# Antibody Fv substitutions against a SWIM zinc finger protein

The target is a SWIM zinc finger family protein from Bacteroidota, possibly a single domain of it: MSEEQTTQLAPDSSSLKAGKDLANDRKWLNYQSNARVLWGEVQGSGKDPYRTQIDLQNIAFKCSCPSRKFPCKHGLGLLFLVAKKNGEIPQVEAEPTWVSEWMNKRTEKIETKAKKEEA

The starting Fv, numbered sequentially along each chain: VH: EVQLVESGGGLVKPGGSLRLSCAASGFSISRSTMHWVRQAPGKGLEWVSSISASLGFTYYADSVKGRFTISRDNSGNSLFLQMNSLRVEDTAVYYCAREYVYYSSSGARINDFNWGQGTLVTVSS VL: QSVLTQTPSASGTPGQRVTISCSGSRSNIGRMGVYWFQQFPGAAPQLLIYRNNRRPSGVPARFSGSKSDTSASLAISGLRSEDEAHYYCAARESTKSQWVFGGGTKVTVL

Here is the predicted structure of the unmutated complex.
């Protein structure tokens, strides 16, 4: 189901293992979702936490970490955490600005592509 | 234009089963959060079940857990509700609903919530 | 069974302002966006207000929503005979992945 789907998204076995290790409440400063996006802040090796977000309406990942892997371990970790909880995570309506900015750009791009394919 | 058309309602005895369908058009069902909401005759709205966009996490009201199963067919663009062990209190009009968020041309975040016209389920001996 | 408590009815004459209240708790209205649905007799509900005070395209400006603490309100200014309907408030529960509805308010135009 969703845990199997998350496993298939991993670019390699080391990312998969690292993602599973991050699927722990204590690793995350916060995480929430609404109908369109799942996001969280996770402590990395630097001073500032990494901001990780996942478009739930058209699966895509963004993370502020320096990794060039897509998805990175933080995105995978957040999905594994949600799968462990059977989707029962904190719900909020309000989005941080950094979430809305990414999501709005993505939504516009997807809608433009959909209209082009219908033409 | 978004359209949702429910079907599969009817008369069934307590303990029986029904499968409701919701045919979607004008959007991809896999990219939306989909809901079943019911309304008993002369009563208010009651949320029944949801399936999340993409990953398909399923959620159920306590009153239907273990008896009802929400599912979808992305290639057929349809939503389903399998209803087992039906009870008299399950009698209602069942609505299919779509929840989707997009960015308007004016830059505003819009939450869409679209409803079908409903299908009647009557559970009676 | 209604987690959100609504005034059961409201009435007014054409042109008047009618206000509908919706009371919830910290775990729903307190933390989540409030939605309002309009339902005409024999018809499906339709979205009237989303995220507390936003109107979908096509909803007249005379409909307005607000929220304070764990309560929400829907106001209909310039009441018209076509506004006669049931109005439902709704919100997600922040502690469970579910939606909760008010019991509905019947608005009568005299």
């Amino acid at each position: 189901m969703s845990e199997e789907q998350t496993t298939q998204l991993a670019p390699d076995s080391s990312s998969l293992k690292a993602g599973k290790d991050l699927a722990n409440d204590r690793k995350w400063l916060n995480y929430q979702s609404n109908a369109r996006v799942l996001w969280g802040e996770v402590q990395g090796s630097g001073k500032d936490p990494y901001r990780t977000q996942i478009d739930l309406q058209n699966i895509a990942f963004k993370c502020s970490c320096p990794s060039r892997k897509f998805p990175c371990k933080h995105g995978l970790g957040l999905l594994f955490l949600v799968a462990k909880k059977n989707g029962e995570i904190p719900q909020v309506e309000a989005e941080p600005t950094w979430v809305s900015e990414w999501m709005n750009k993505r939504t516009e791009k997807i809608e433009t592509k959909a209209k082009k394919e219908e033409a | 234009e978004v359209q949702l058309v429910e079907s599969g309602g009817g008369l069934v005895k307590p303990g029986g089963s029904l499968r409701l369908s919701c045919a979607a058009s004008g959007f991809s069902i896999s990219r939306s959060t989909m809901h079943w909401v019911r309304q008993a005759p002369g009563k208010g709205l009651e949320w029944v079940s949801s399936i999340s966009a993409s990953l398909g996490f399923t959620y159920y009201a306590d009153s239907v857990k273990g008896r009802f199963t929400i599912s979808r067919d992305n290639s057929g663009n349809s939503l389903f509700l399998q209803m087992n062990s039906l009870r008299v209190e399950d009698t209602a009009v069942y609505y299919c609903a779509r929840e989707y968020v997009y960015y308007s041309s004016s830059g505003a975040r819009i939450n869409d919530f679209n409803w079908g016209q409903g299908t009647l389920v009557t559970v009676s001996s | 069974q209604s987690v959100l408590t609504q005034t059961p009815s409201a009435s007014g004459t054409p042109g008047q302002r009618v206000t509908i209240s919706c009371s919830g708790s910290r775990s729903n209205i307190g933390r989540m966006g409030v939605y309002w649905f309009q339902q005409f007799p024999g018809a499906a509900p339709q979205l009237l207000i989303y995220r507390n005070n936003r109107r979908p395209s096509g909803v007249p400006a005379r409909f307005s929503g607000s929220k304070s603490d764990t309560s929400a309100s829907l106001a209909i200014s310039g009441l018209r005979s076509e506004d006669e309907a049931h109005y439902y408030c709704a919100a997600r529960e922040s502690t469970k992945s579910q939606w909760v509805f008010g019991g509905g308010t019947k608005v009568t135009v005299l």

All structures and effects here are computed rather than measured, and come from comparing how modelled interfaces score.

## CDR-L3 and the middle of CDR-H3

Step 1 substitutes S to H at position L:97, which is expected to enhance affinity. (H: and L: mark the binder's heavy and light chains; unprefixed residues are the target's.) The serine makes only a backbone hydrogen bond to E88. Histidine hydrogen bonds to the backbone of G87 and I89 and rests against E88 and Q91, so a larger polar ring seems to suit this loop. This design becomes the template.

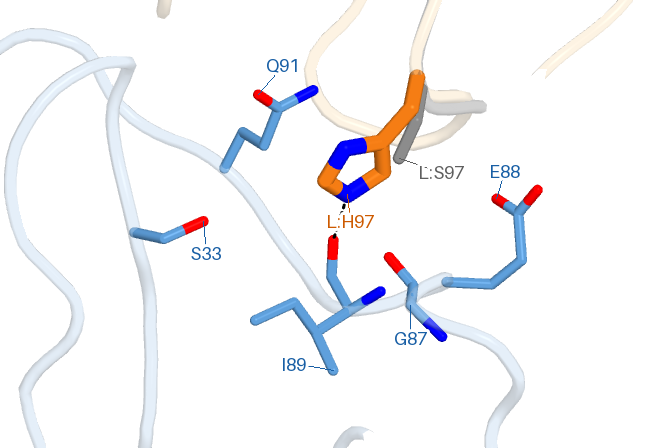
S to H at L:97 near G87, E88, I89 and Q91, with the old side chain gray, the new one orange and target residues blue. These views use one predicted model apiece and draw its polar contacts as dashes; the text counts only contacts that most of the models share.

Step 2 combines S to K at position H:105 with A to P at position H:108, and scores above the template. Neither original residue has a steady contact. The lysine now lies against T107, while H:Y103 leaves N104 and hydrogen bonds to D55. Proline makes no steady contact but may stiffen the loop. The credit cannot be split, and both substitutions join the template.

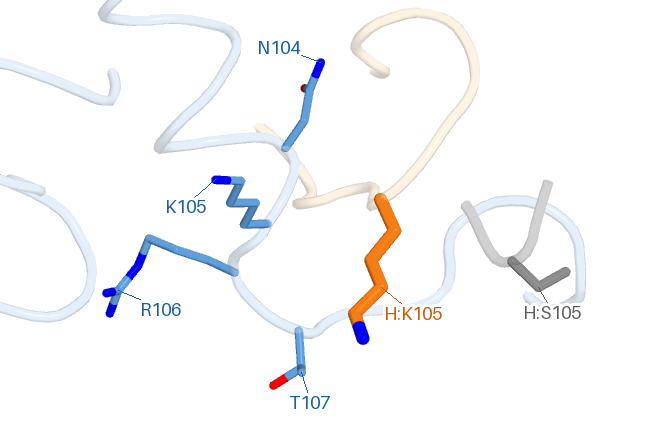
S to K at H:105 near target residues N104 to T107, with the old binder laid onto the new pose.

## CDR-H2 and the interface tyrosines

Step 3, S to D at position H:54, scores far below the template. The serine hydrogen bonds to the backbone of L56 and Q57 and touches I59; with aspartate, the model finds no reliable pose. A carboxylate cannot donate hydrogen bonds as a hydroxyl does, and is probably costly to bury here. The template stays as it is.

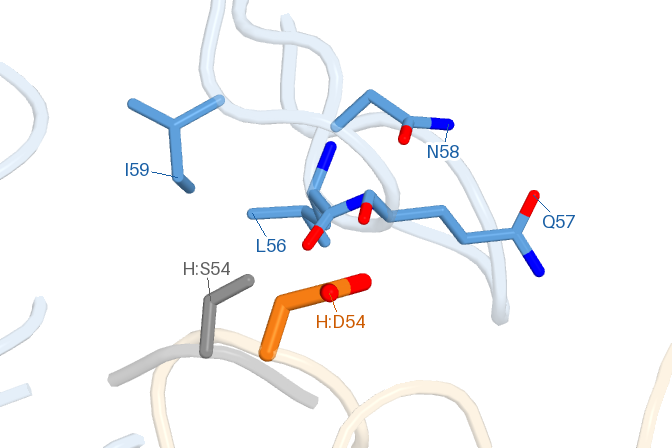
S to D at H:54 beside L56, Q57, N58 and I59.

Step 4 pairs Y to D at position H:59 with Y to G at position H:103 and is expected to reduce affinity, so neither is kept. H:Y59 lies against G87 and E88 and hydrogen bonds to the G87 backbone, whereas aspartate holds no steady contact. H:Y103 hydrogen bonds to D55, Q57 and N58 and touches M103; glycine offers only a backbone bond to T107. New bonds elsewhere apparently cannot replace the two rings.

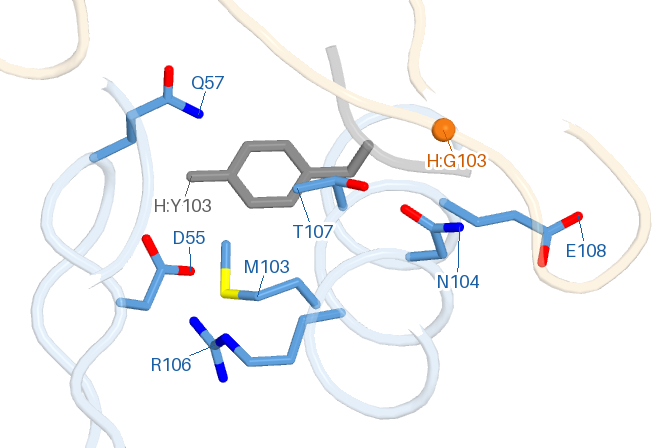
Y to G at H:103, with D55, Q57, M103 and T107 among the residues drawn.

Step 5 makes Y to Q at position H:100 and H to K at position L:97. The pair scores far below the template and is dropped. With no dependable pose, the new contacts are unknown. Losing the tyrosine ring against Q57 or the histidine's bonds to G87 and I89 could each be responsible.

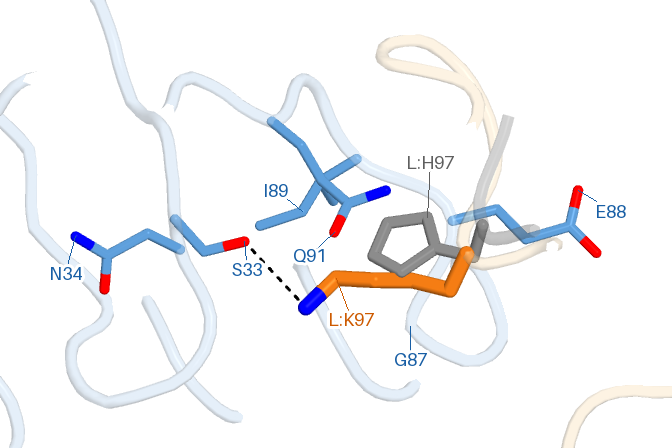
H to K at L:97 near G87, E88, I89 and Q91.

## Around A35 and E93

In step 6, T to F at position H:33 and E to W at position H:99 are expected to reduce affinity sharply. Both original residues only graze A35, and the variant cannot be placed with confidence. Two large rings may need more room than this spot offers. The template is unchanged.

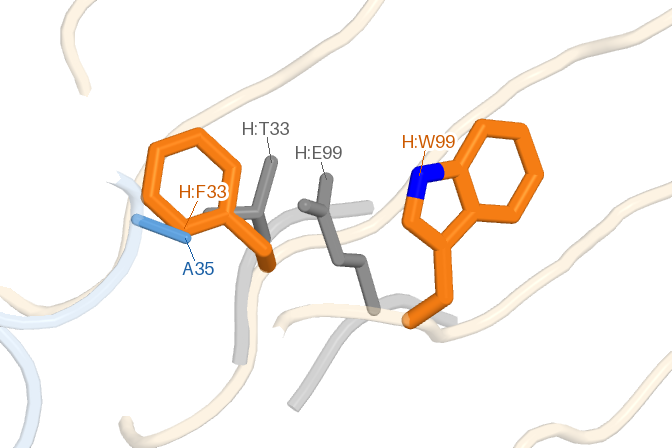
T to F at H:33 and E to W at H:99 near A35, with the variant laid onto the earlier pose.

Step 7, G to R at position L:33, scores far below the template and is discarded. Glycine hardly reaches E93, while arginine forms a salt bridge with it. However, H:R109 loses its own bridge to E93, L:R51 loses contact with E93, and L:M32 leaves V92. The new arginine seems to displace existing partners of an acid that is already well served.

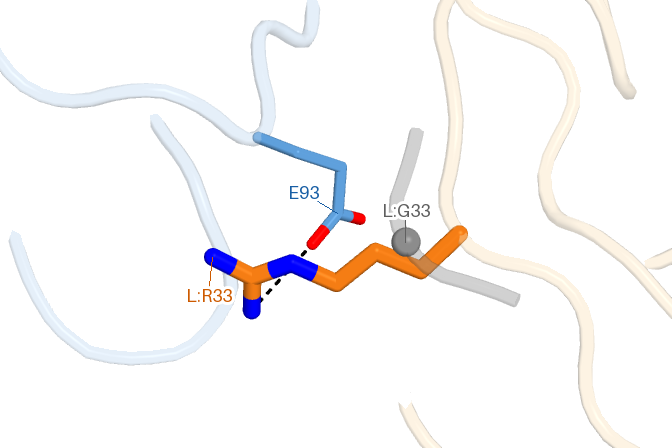
G to R at L:33 next to E93.

## Along CDR-H3

Step 8 brings Y to I at position H:100 and S to Y at position H:104, with a large expected reduction in affinity. The template has H:Y100 against Q57 and H:S104 just brushing N104; the variant has no trustworthy pose and is set aside. As in step 5, the ring at H:100 may be missed, but again a second substitution clouds the cause.

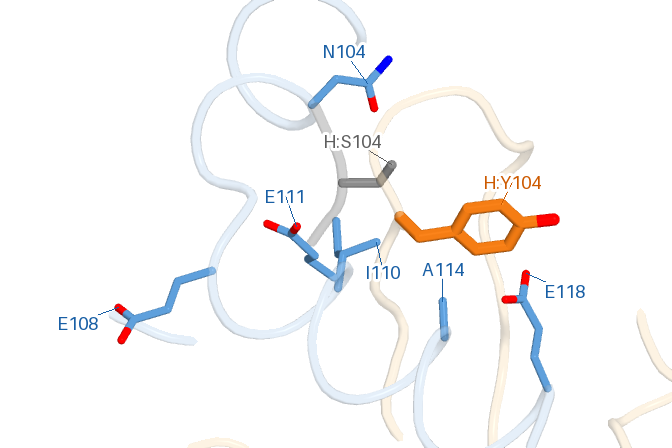
S to Y at H:104, with N104, E108, I110 and E111 among the residues drawn.

Step 9 tests Y to F at position H:103 with D to T at position H:112. It scores far below the template, which stands. Phenylalanine lacks the hydroxyl for bonding to D55, Q57 and N58, and no convincing pose emerges. Yet glycine here still allows a pose in step 4, so losing H:D112, which has no steady target contact, may matter too.

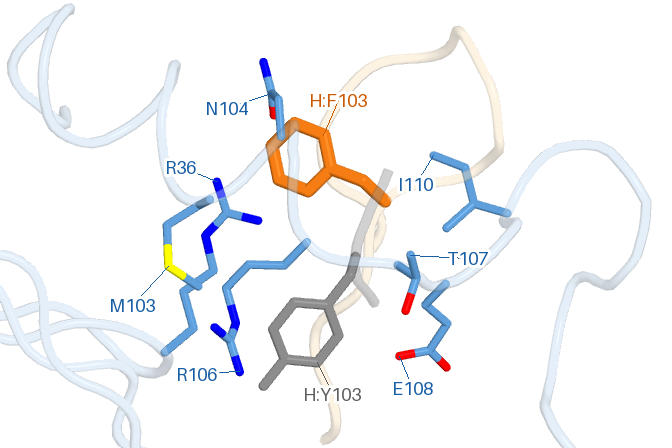
Y to F at H:103 near R36, M103, N104 and T107, with the variant laid onto the earlier pose.

Step 10, R to E at position H:109 plus I to Y at position H:110, is expected to reduce affinity greatly and is not adopted. Although close to the like-charged R36, the arginine forms salt bridges with E93 and E95. Glutamate keeps no steady contact, plausibly repelled by those acids. Neither residue at H:110 engages the target, and H:Y103 loses D55.

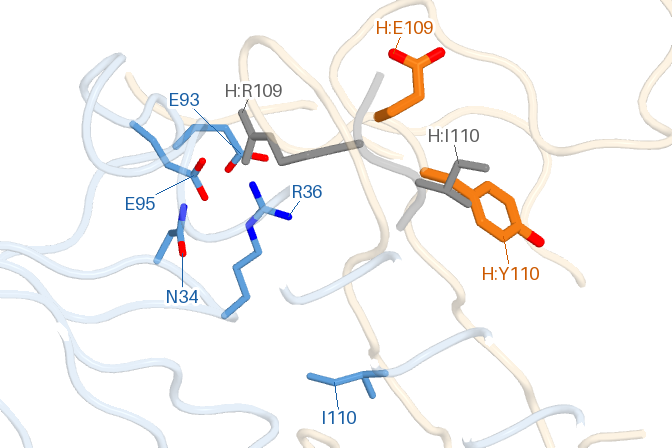
R to E at H:109 and I to Y at H:110 near R36, E93 and E95.

## The Q57 loop and the surrounding heavy-chain loops

Step 11 combines A to G at position H:53 with S to K at position H:104. It scores below the template, so both revert. Alanine's methyl sits against Q57, whereas glycine only skims L56, and lysine gives up the serine's faint contact with N104. H:Y103 also trades D55 and M103 for N104, which may add to the cost.

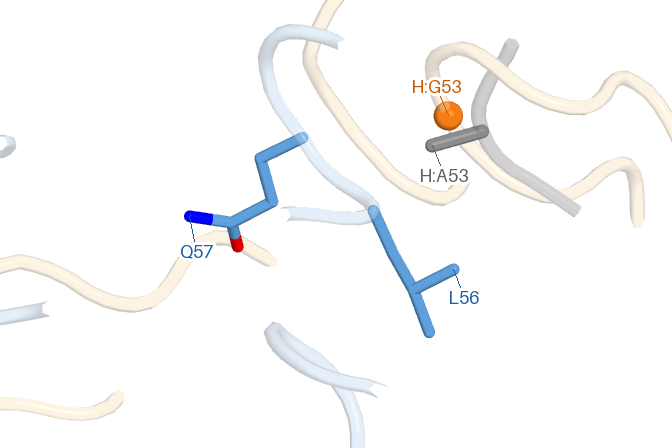
A to G at H:53 beside L56 and Q57.

With F to V at position H:27 and S to T at position H:104, step 12 scores far below the template and goes no further. H:27 has no steady contact either way, and threonine grazes N104 as serine does. Still, the pose shifts: H:A53 leaves Q57, H:V101 leaves R36, and H:Y103 loses its D55 bond. The phenylalanine may support CDR-H1 from within.

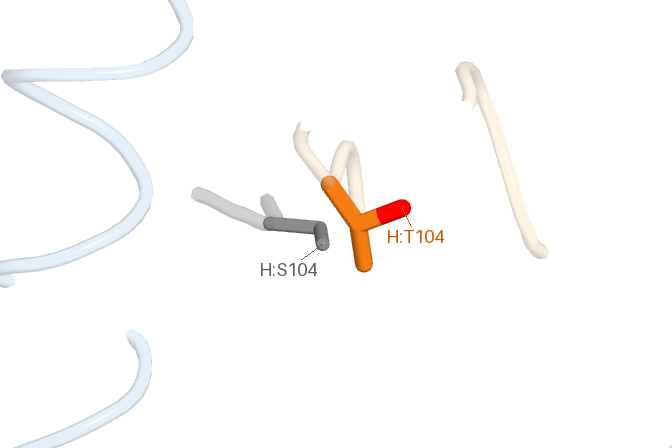
S to T at H:104, with the old binder laid onto the new pose and no target residue close enough to draw.

Step 13 makes Y to V at position H:59 and D to F at position H:112. Affinity is expected to fall steeply, and the template is retained. Valine cannot reproduce the tyrosine's hydrogen bond to G87, but the pose is too uncertain to read. Since step 4 keeps a pose without that tyrosine, H:112 may contribute.

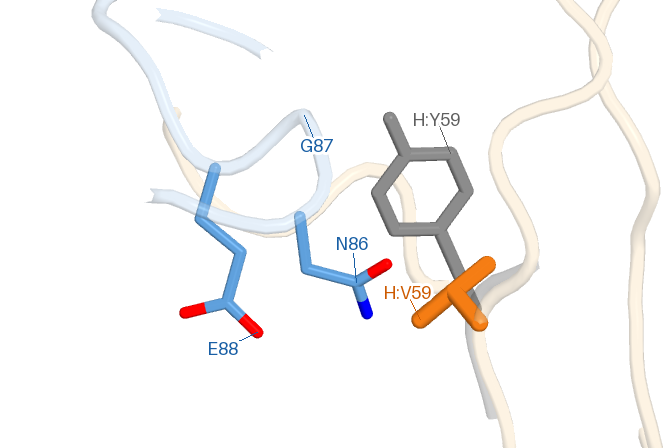
Y to V at H:59 near N86, G87 and E88.

Step 14, R to G at position H:31 with Y to F at position H:102, scores far below the template and is not carried forward. The arginine lies along Q57 and N58 and hydrogen bonds to N58; glycine keeps only a trace of the Q57 contact. H:102 swaps a marginal contact with R36 for marginal ones with T107 and E111, and H:Y103 loses D55 and M103. A looser hold around Q57 is a likely cause.

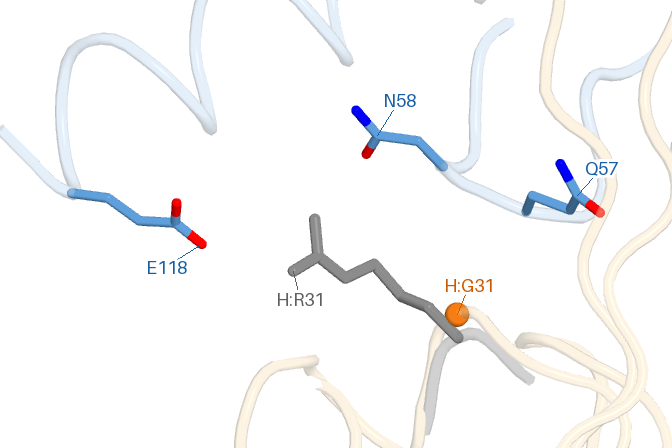
R to G at H:31 near Q57 and N58.

Step 15 pairs Y to V at position H:102 with D to Y at position H:112, and a large reduction in affinity is expected. H:Y102 only brushes R36, and H:D112 and both replacements lack steady contacts, so direct contacts explain little. The pose shifts much as in step 12, hinting at a change in CDR-H3 shape. Neither substitution is kept.

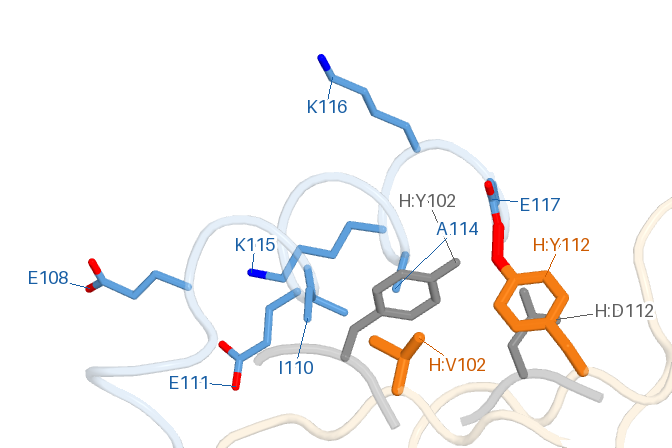
Y to V at H:102 and D to Y at H:112, with E108, I110, E111 and A114 among the residues drawn.

## What the target wants from a binder

The best design is the template from step 2, carrying L:H97, H:K105 and H:P108. It scores far above the start and has a confidently predicted interface: VH: EVQLVESGGGLVKPGGSLRLSCAASGFSISRSTMHWVRQAPGKGLEWVSSISASLGFTYYADSVKGRFTISRDNSGNSLFLQMNSLRVEDTAVYYCAREYVYYSKSGPRINDFNWGQGTLVTVSS VL: QSVLTQTPSASGTPGQRVTISCSGSRSNIGRMGVYWFQQFPGAAPQLLIYRNNRRPSGVPARFSGSKSDTSASLAISGLRSEDEAHYYCAARESTKHQWVFGGGTKVTVL

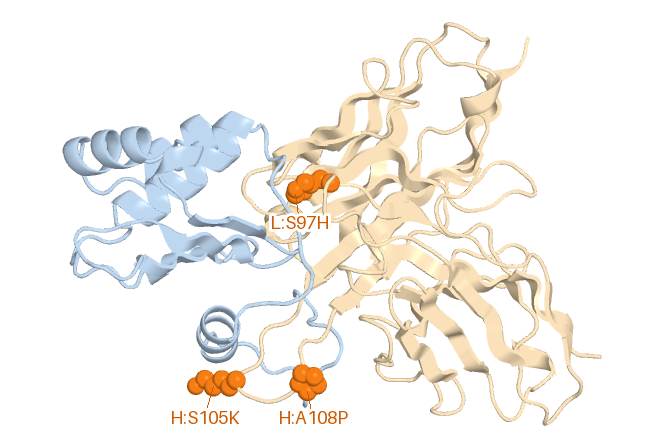
The final complex, with the target pale blue, the binder pale orange and side chains that differ from the start as orange spheres.

Around D55 to I59, the predictions favor a small neutral hydrogen bond donor at H:54, alanine at H:53, arginine at H:31 and tyrosines at H:100 and H:103. Along G87 to Q91, they favor polar rings that bond to the target's backbone, L:H97 and H:Y59. H:L55 and H:F57 add nonpolar contact, though neither is varied. E93 and E95 appear to want the positive charge of H:R109, and H:K105 with H:P108 is favored as a pair.

The predictions argue against aspartate at H:54 and an extra arginine at L:33, both tested alone. Paired substitutions suggest, less firmly, avoiding an acid at H:109, bulky rings at both H:33 and H:99, and loss of the interface tyrosines. Even residues with little or no contact deserve care: every variant that changes H:F27, H:Y102, H:S104 or H:D112 scores below the template.